# Edits to a minibinder against phosphoribosyltransferase

The target is a phosphoribosyltransferase, possibly a single domain of it: MNWKIECDALFDPEWFTISQMIMEVSQPFREAHGVPRGGVKLGNLLKQYGTKKEEDPICIIDDVLTTGGSMIEYAETEFENENVIGWVVFARTQLPQWVDALFRMPYIDEEGRIVKMIGINS

The starting binder: HKTFLEYMEKVYKEEMKEFKEEVKELIKGNDPDTRKEIKEFWKDIKKTFGADFKEFKKDFIRLWDRRNQ

Predicted complex (target, then binder):
Amino acid sequence: MNWKIECDALFDPEWFTISQMIMEVSQPFREAHGVPRGGVKLGNLLKQYGTKKEEDPICIIDDVLTTGGSMIEYAETEFENENVIGWVVFARTQLPQWVDALFRMPYIDEEGRIVKMIGINS
Amino acid sequence: HKTFLEYMEKVYKEEMKEFKEEVKELIKGNDPDTRKEIKEFWKDIKKTFGADFKEFKKDFIRLWDRRNQ
């Protein structure tokens, strides 16, 4: 099953609902920006909730976190020297410290240990 | 047209199957006592993340129902 192909078929009302799941628990953010391509729809929906306050972080969004590399690269390239937070819908591996997920899978770390992280840290 | 929940169920099941295979590889080179502990840990993982996934679905459904009110 290919997340990217199936995800592209979702309707806008489903993406809206996902955005509301994030807004229930997210800290305020100044602006929202989606990592191309998977994060763009969700990022665009979240833009309306940006506070525009200088003290609030930039929110970087993706749909699936496989390695976290895309989000880290995007933050370093586009928002160097900014305070950032991140959101993903589904995480398949360890999250960067600044990223939260609506749902997390267990994973095996670099030392071969099974790590379980349960739920959203509210 | 598939709903988000049907899609997420497929993703969850596939990812758990893939994780189970990774756990099997972890057990393969271990002694019998370690294998028993990992198998019991696996049962706990399935129960815990199954419950967490169920809560994720309930949150989506709750907000989905409210979006049209």

All structures and outcomes here come from computational prediction, not measurement, and real binding may differ.

## Round 1: Y7F/E14R/E22Y

The Y7F/E14R/E22Y variant shows about the same predicted binding as the starting design, which remains the reference.

All three edits lie in the binder's first helix. Without the tyrosine hydroxyl, F7 loses a hydrogen bond to the backbone of target W3, though its ring still rests against target W3, E6 and C7. Binder position 14, previously without a steady contact, only grazes target M1 and W3 as arginine. Y22 reaches further than glutamate did, lying against target I108 and I114 and hydrogen bonding to the backbone of G112. Elsewhere, binder M16 leaves target P106 and binder F19 leaves target Y107. Gains and losses may cancel, but the individual effects cannot be separated.

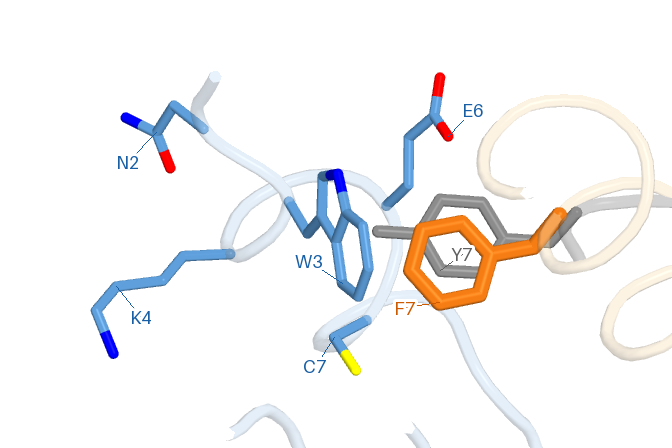
Y7F near target W3, E6 and C7, with the old side chain in gray, the new one in orange and target residues in blue. The close-ups each come from a single predicted structure, whose polar contacts are dashed; only those that persist from model to model count as bonds in the text.

## Round 2: L63T

L63T likely makes the binder much weaker than the reference, and it is dropped.

In the second helix, L63 lies across target Q20, M21 and E24. Threonine keeps M21 and picks up T17, but no longer reaches Q20 or E24. The neighboring salt bridge from binder R62 to target E24 also disappears, as does the more distant contact of binder F4 with target V89. Threonine is shorter, more polar and less suited to a helix, so it probably covers this helical patch of the target poorly.

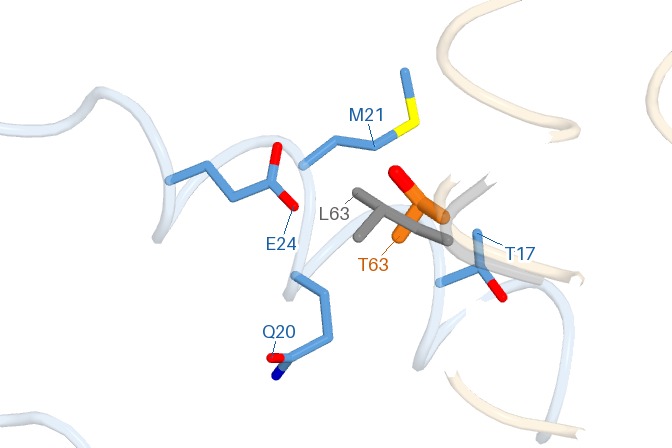
L63T beside target T17, Q20, M21 and E24.

## Round 3: F41E

Predicted engagement of the target strengthens with F41E, and this variant becomes the reference.

F41, in the second helix, rests against target I114 and K116. Glutamate keeps the I114 contact and forms a salt bridge with K116, which already pairs with binder D44. A carboxylate can complement the lysine's charge, which probably suits this spot better than a phenyl ring does. Binder L26 also gains target I108 and G112, and binder H1 gains a backbone hydrogen bond to target E14, while binder F49 loses target R104 and M117.

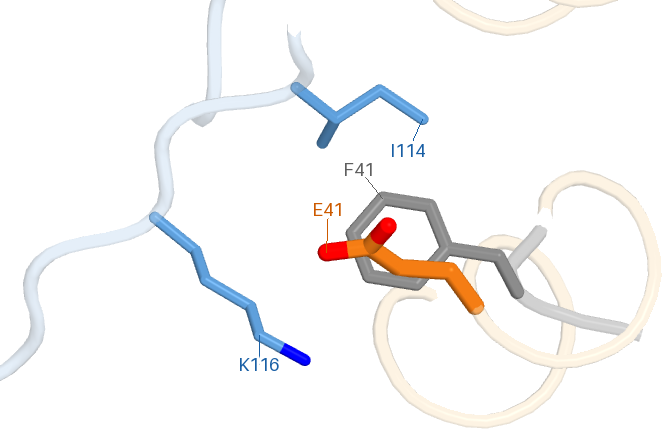
F41E with target I114 and K116.

## Round 4: M8L

The modeled complex suggests that M8L loosens binding relative to the reference, so methionine stays.

M8 extends from the first helix to target F90, whereas leucine finds no steady partner. The backbone hydrogen bond between binder F4 and target E14 is lost too. Both side chains are hydrophobic, so the likely difference is shape: the long, flexible methionine reaches a ring that the shorter, branched leucine misses.

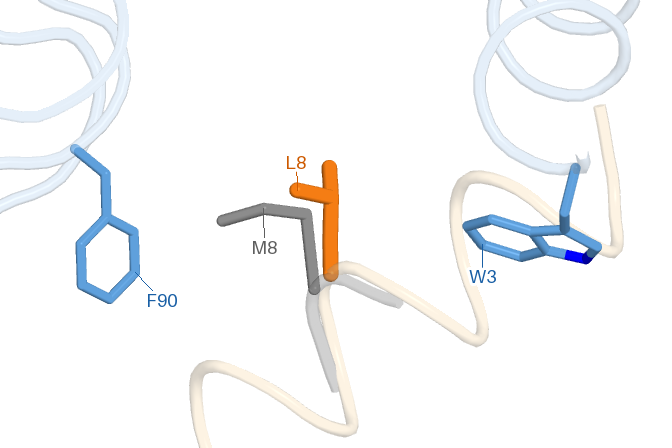
M8L near target W3 and F90.

## Round 5: K2F

The K2F variant's predicted grip on the target is tighter than before, making it the new reference.

Position 2 sits in the binder's N-terminal loop, and lysine and phenylalanine alike only brush target E14. The one other change is the loss of binder H1's backbone hydrogen bond to that glutamate. These contacts do not explain the gain.

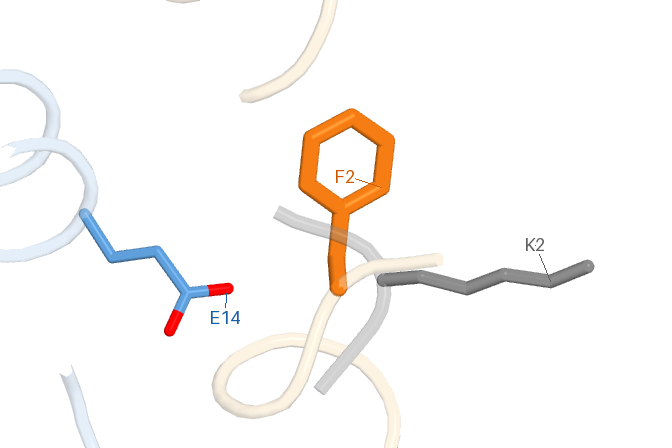
K2F next to target E14.

## Round 6: V23I

For V23I, the predicted call is no real change in binding, and the reference stands.

V23, in the first helix, sits just at the edge of target I108 and I114. Isoleucine's extra carbon brings it into firm contact with I114. Binder F19 and L26 already cover that residue, which may be why a little more hydrophobic contact adds nothing evident.

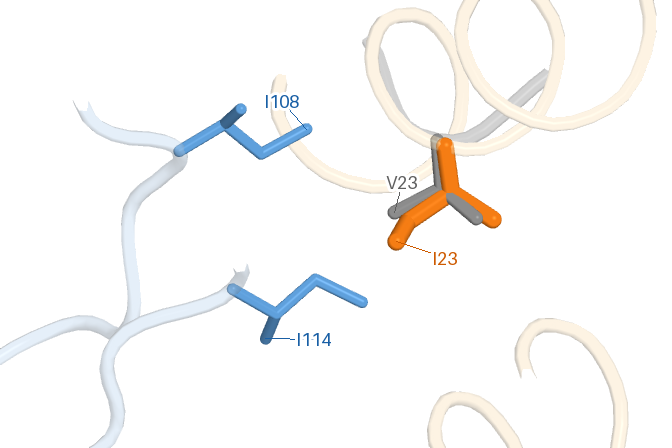
V23I alongside target I108 and I114.

## Round 7: V11L/E15S/D59R

The V11L/E15S/D59R variant shows better predicted binding than the reference and replaces it, carrying all three edits forward.

In the first helix, V11 touches only target F90, while the longer leucine also reaches W3, V64 and R92. One turn along, E15 lies against target W3, F90, R92 and M105 and forms a salt bridge with R92. Serine keeps F90 and M105 and trades the salt bridge for a hydrogen bond to R92. The smaller residue may leave room for the leucine.

In the second helix, D59 scarcely meets target M21. Arginine lies along it, hydrogen bonds to its backbone and forms a salt bridge with target E24, which binder R62 gives up. A long, positive side chain plausibly fits near E24 better than an acid. Binder F56 also gains target N121. Because the edits arrive together, none can be credited alone.

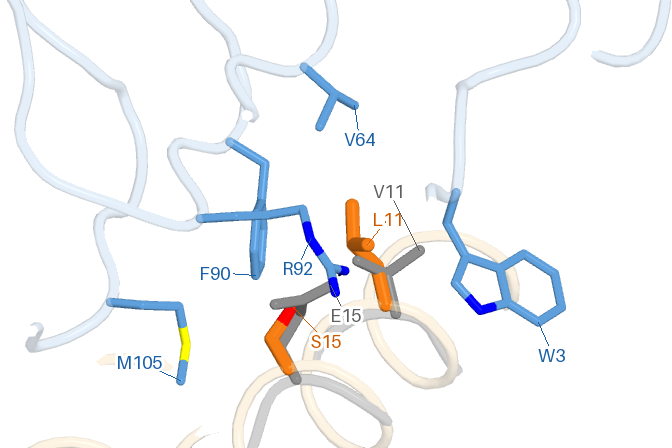
V11L and E15S among target W3, V64, F90, R92 and M105.

## Round 8: D52E

D52E likely leaves binding neither tighter nor looser than the reference, and it is not kept.

D52, in the second helix, touches target F103 and I118. Glutamate preserves the charge and the I118 contact but loses F103, and binder F56 lets go of target N121. Neither lost contact appears to matter much.

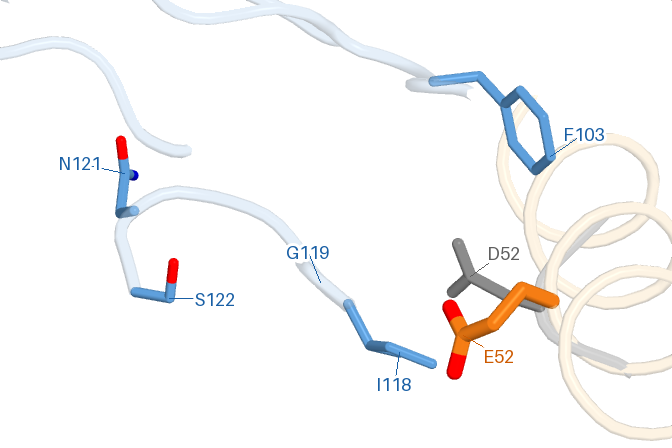
D52E near target F103, I118, G119 and N121.

## Round 9: T3Q/D52E/W64Y

With T3Q/D52E/W64Y, predicted engagement of the target is essentially unchanged, so the reference holds.

Binder position 3, at the start of the first helix, keeps its backbone hydrogen bond to target E14. E52 again retains target I118 without F103, and binder F56 again loses target N121. Late in the second helix, Y64 covers target P13, E14 and T17 just as tryptophan does. The edits largely preserve the existing contacts, consistent with the flat result.

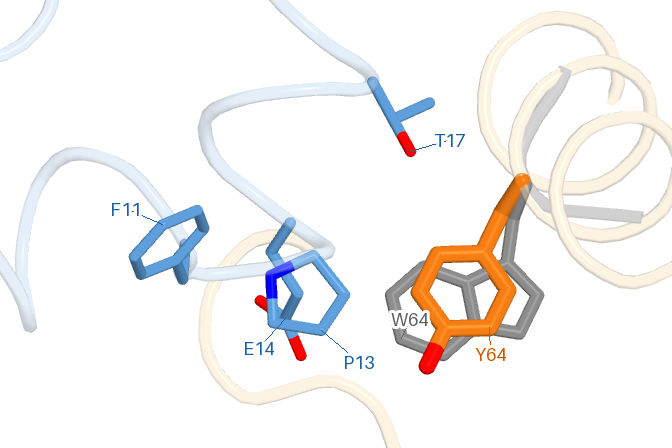
W64Y with target F11, P13, E14 and T17.

## Round 10: F60Q

In the modeled complex, F60Q loosens binding greatly compared with the reference, and it is discarded.

F60, in the second helix, sits against target E14, T17, I18 and M21. Glutamine holds T17 and M21 but loses E14 and I18. Distant contacts shift as well: binder F4 gains target W15 and D63, while binder S15 loses target F90 and binder I45 loses target I114. A flexible polar amide probably cannot fill the largely nonpolar space the ring occupies, and the scattered changes suggest that F60 helps seat the whole binder.

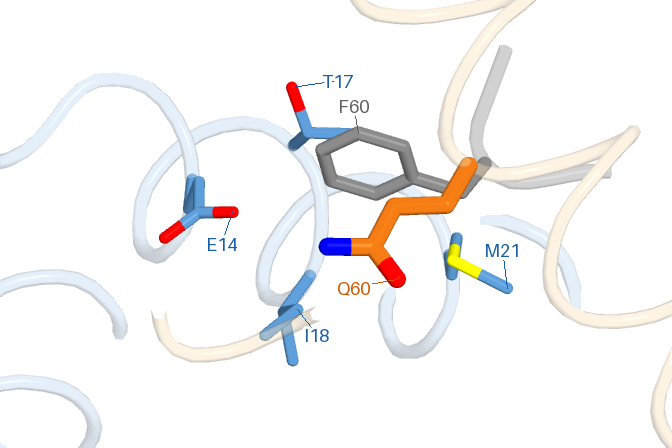
F60Q against target E14, T17, I18 and M21.

## Round 11: E22D

The E22D variant is expected to grip the target about as tightly as the reference, which stays in place.

Either acid at this first-helix position makes only glancing contact with target I108. Binder F19 loses its own contact with I108, at no evident cost. Position 22 seems too peripheral for a shorter side chain to matter.

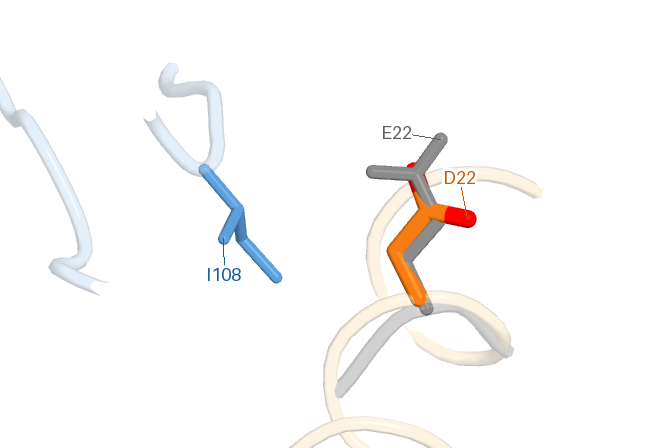
E22D beside target I108.

## Round 12: T3Q/Y12F/F49K

The prediction for T3Q/Y12F/F49K is no appreciable effect on binding, and the edits are set aside.

Q3 keeps the backbone hydrogen bond to target E14. In the first helix, removing the hydroxyl from Y12 leaves it on target F103 and M105 but off F90. In the second, F49 lies against target M105, P106, K116 and I118. Lysine retains P106, adds F103 and hydrogen bonds to the backbone of target R104 and M117. Nearby, binder D52 moves from target I118 to G119. New polar contacts may offset lost nonpolar ones, though this round cannot isolate that trade.

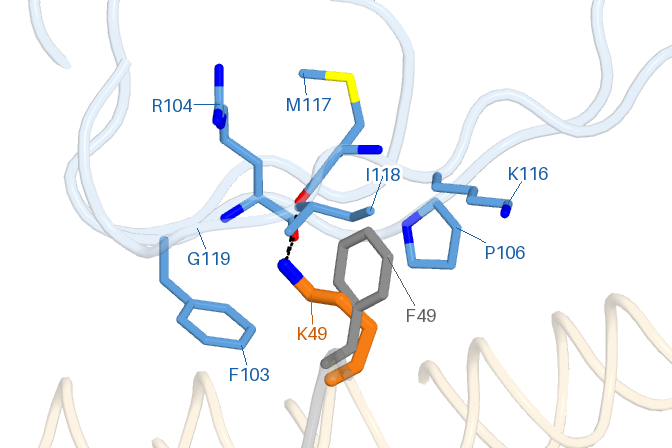
F49K among target F103, R104, P106, K116, M117 and I118.

## Round 13: R67L

The R67L variant shows predicted binding on a par with the reference and is not adopted.

Near the end of the second helix, R67 touches target P13 and F16 without forming a salt bridge. Leucine keeps F16 and exchanges P13 for T17 and Q20. Binder L63 gains target T17, while binder D52 loses target F103 and I118. Arginine probably contributes here through its carbon chain, a role leucine can also fill.

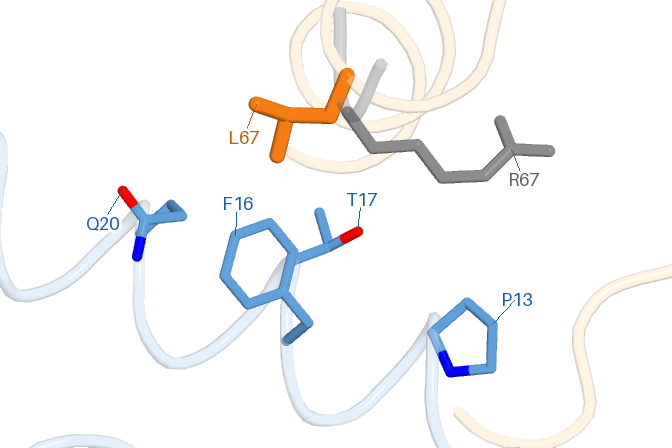
R67L near target P13, F16, T17 and Q20.

## Round 14: W64Y

On its own, W64Y likely makes the binder no stronger or weaker than the reference, so tryptophan remains.

As in round 9, tyrosine reproduces the contacts with target P13, E14 and T17. A single aromatic ring appears sufficient to cover this patch.

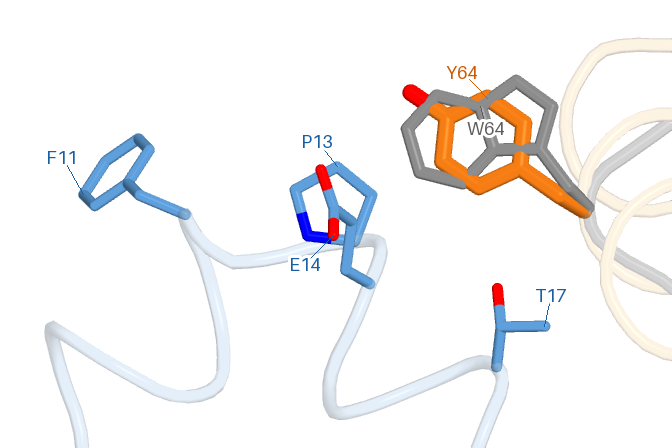
W64Y beside target F11, P13, E14 and T17.

## Round 15: T3Q

Modeled engagement of the target holds steady with T3Q alone, and the reference is retained.

Threonine and glutamine both keep the backbone hydrogen bond to target E14. A bond made through the main chain need not depend on the side chain, which fits the level outcomes of rounds 9 and 12 as well.

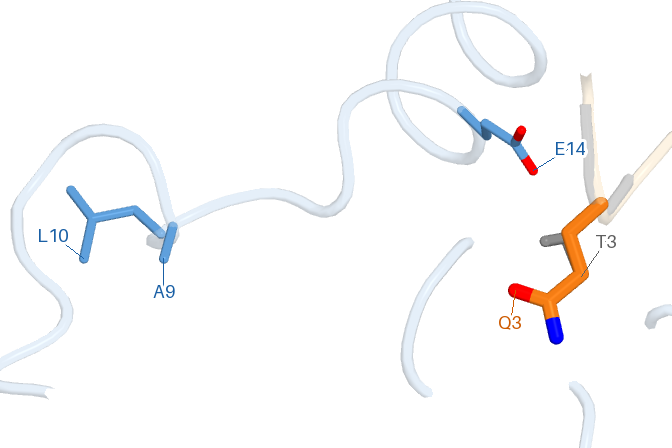
T3Q near target A9, L10 and E14.

## Round 16: F49K

The model suggests that F49K by itself leaves binding about where the reference has it, and the edit is not taken forward.

Lysine again gives up target M105, K116 and I118, touches F103 and P106, and hydrogen bonds to the backbone of R104 and M117. Binder E41 loses its salt bridge with target K116, and binder F56 loses target N121. Lysine's carbon chain can lie on nonpolar surface while its amine reaches backbone carbonyls, which may compensate for both the missing ring and the lost salt bridge.

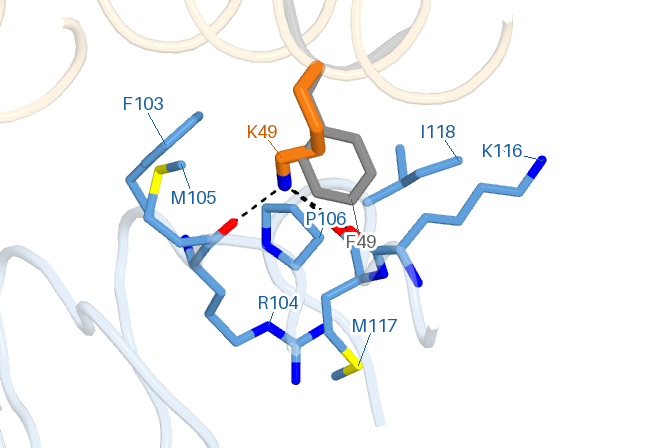
F49K with target F103, R104, M105, P106, K116, M117 and I118.

## Round 17: E22Q

The E22Q variant's predicted hold on the target is no tighter or looser than before, leaving the reference as it is.

Glutamine removes the charge and, like glutamate, merely skims target I108. Together with E22D and the E22Y combination in round 1, this suggests that the interface depends little on position 22.

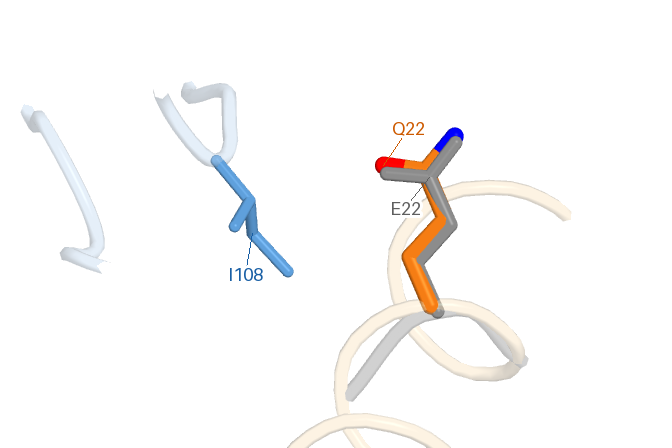
E22Q next to target I108.

## The final design

The best design is the round 7 variant, which carries K2F/V11L/E15S/F41E/D59R. It is predicted to bind far better than the starting design, and its interface is modeled with confidence.

Its sequence: HFTFLEYMEKLYKESMKEFKEEVKELIKGNDPDTRKEIKEEWKDIKKTFGADFKEFKKRFIRLWDRRNQ

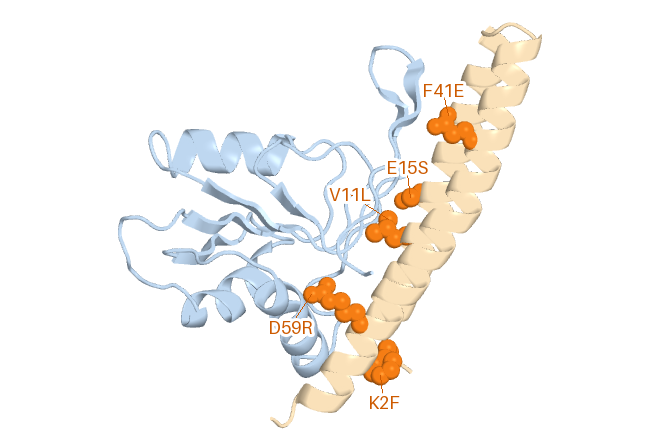
The whole final complex, with the target in pale blue, the binder in pale orange and side chains that differ from the start as orange spheres.

## What this target wants from a binder

The predictions favor substantial hydrophobic side chains against the target helix running from P13 to E24. Binder F60 and L63 are the clearest anchors, and the smaller, polar replacements tried there bring the largest predicted losses. Position 64 accepts tryptophan or tyrosine. Arginine at 59, facing target M21 and E24, belongs to a favored combination.

Around target F90 and R92, the predictions favor methionine at binder position 8 and, within that same combination, leucine at 11 with serine at 15. At target K116 they favor glutamate over phenylalanine at binder position 41, next to D44. Phenylalanine at position 2 is also preferred, for reasons the contacts leave open.

Binder F4, F19, L26, I45, F53 and F56 supply further nonpolar contact, and binder E18 pairs with target R92, but no round tests them. Binder positions 3, 22, 23, 49, 52 and 67 tolerate the substitutions tried without predicted gain. The edits the predictions argue against are F60Q, L63T and M8L, each of which gives up reach onto the target surface.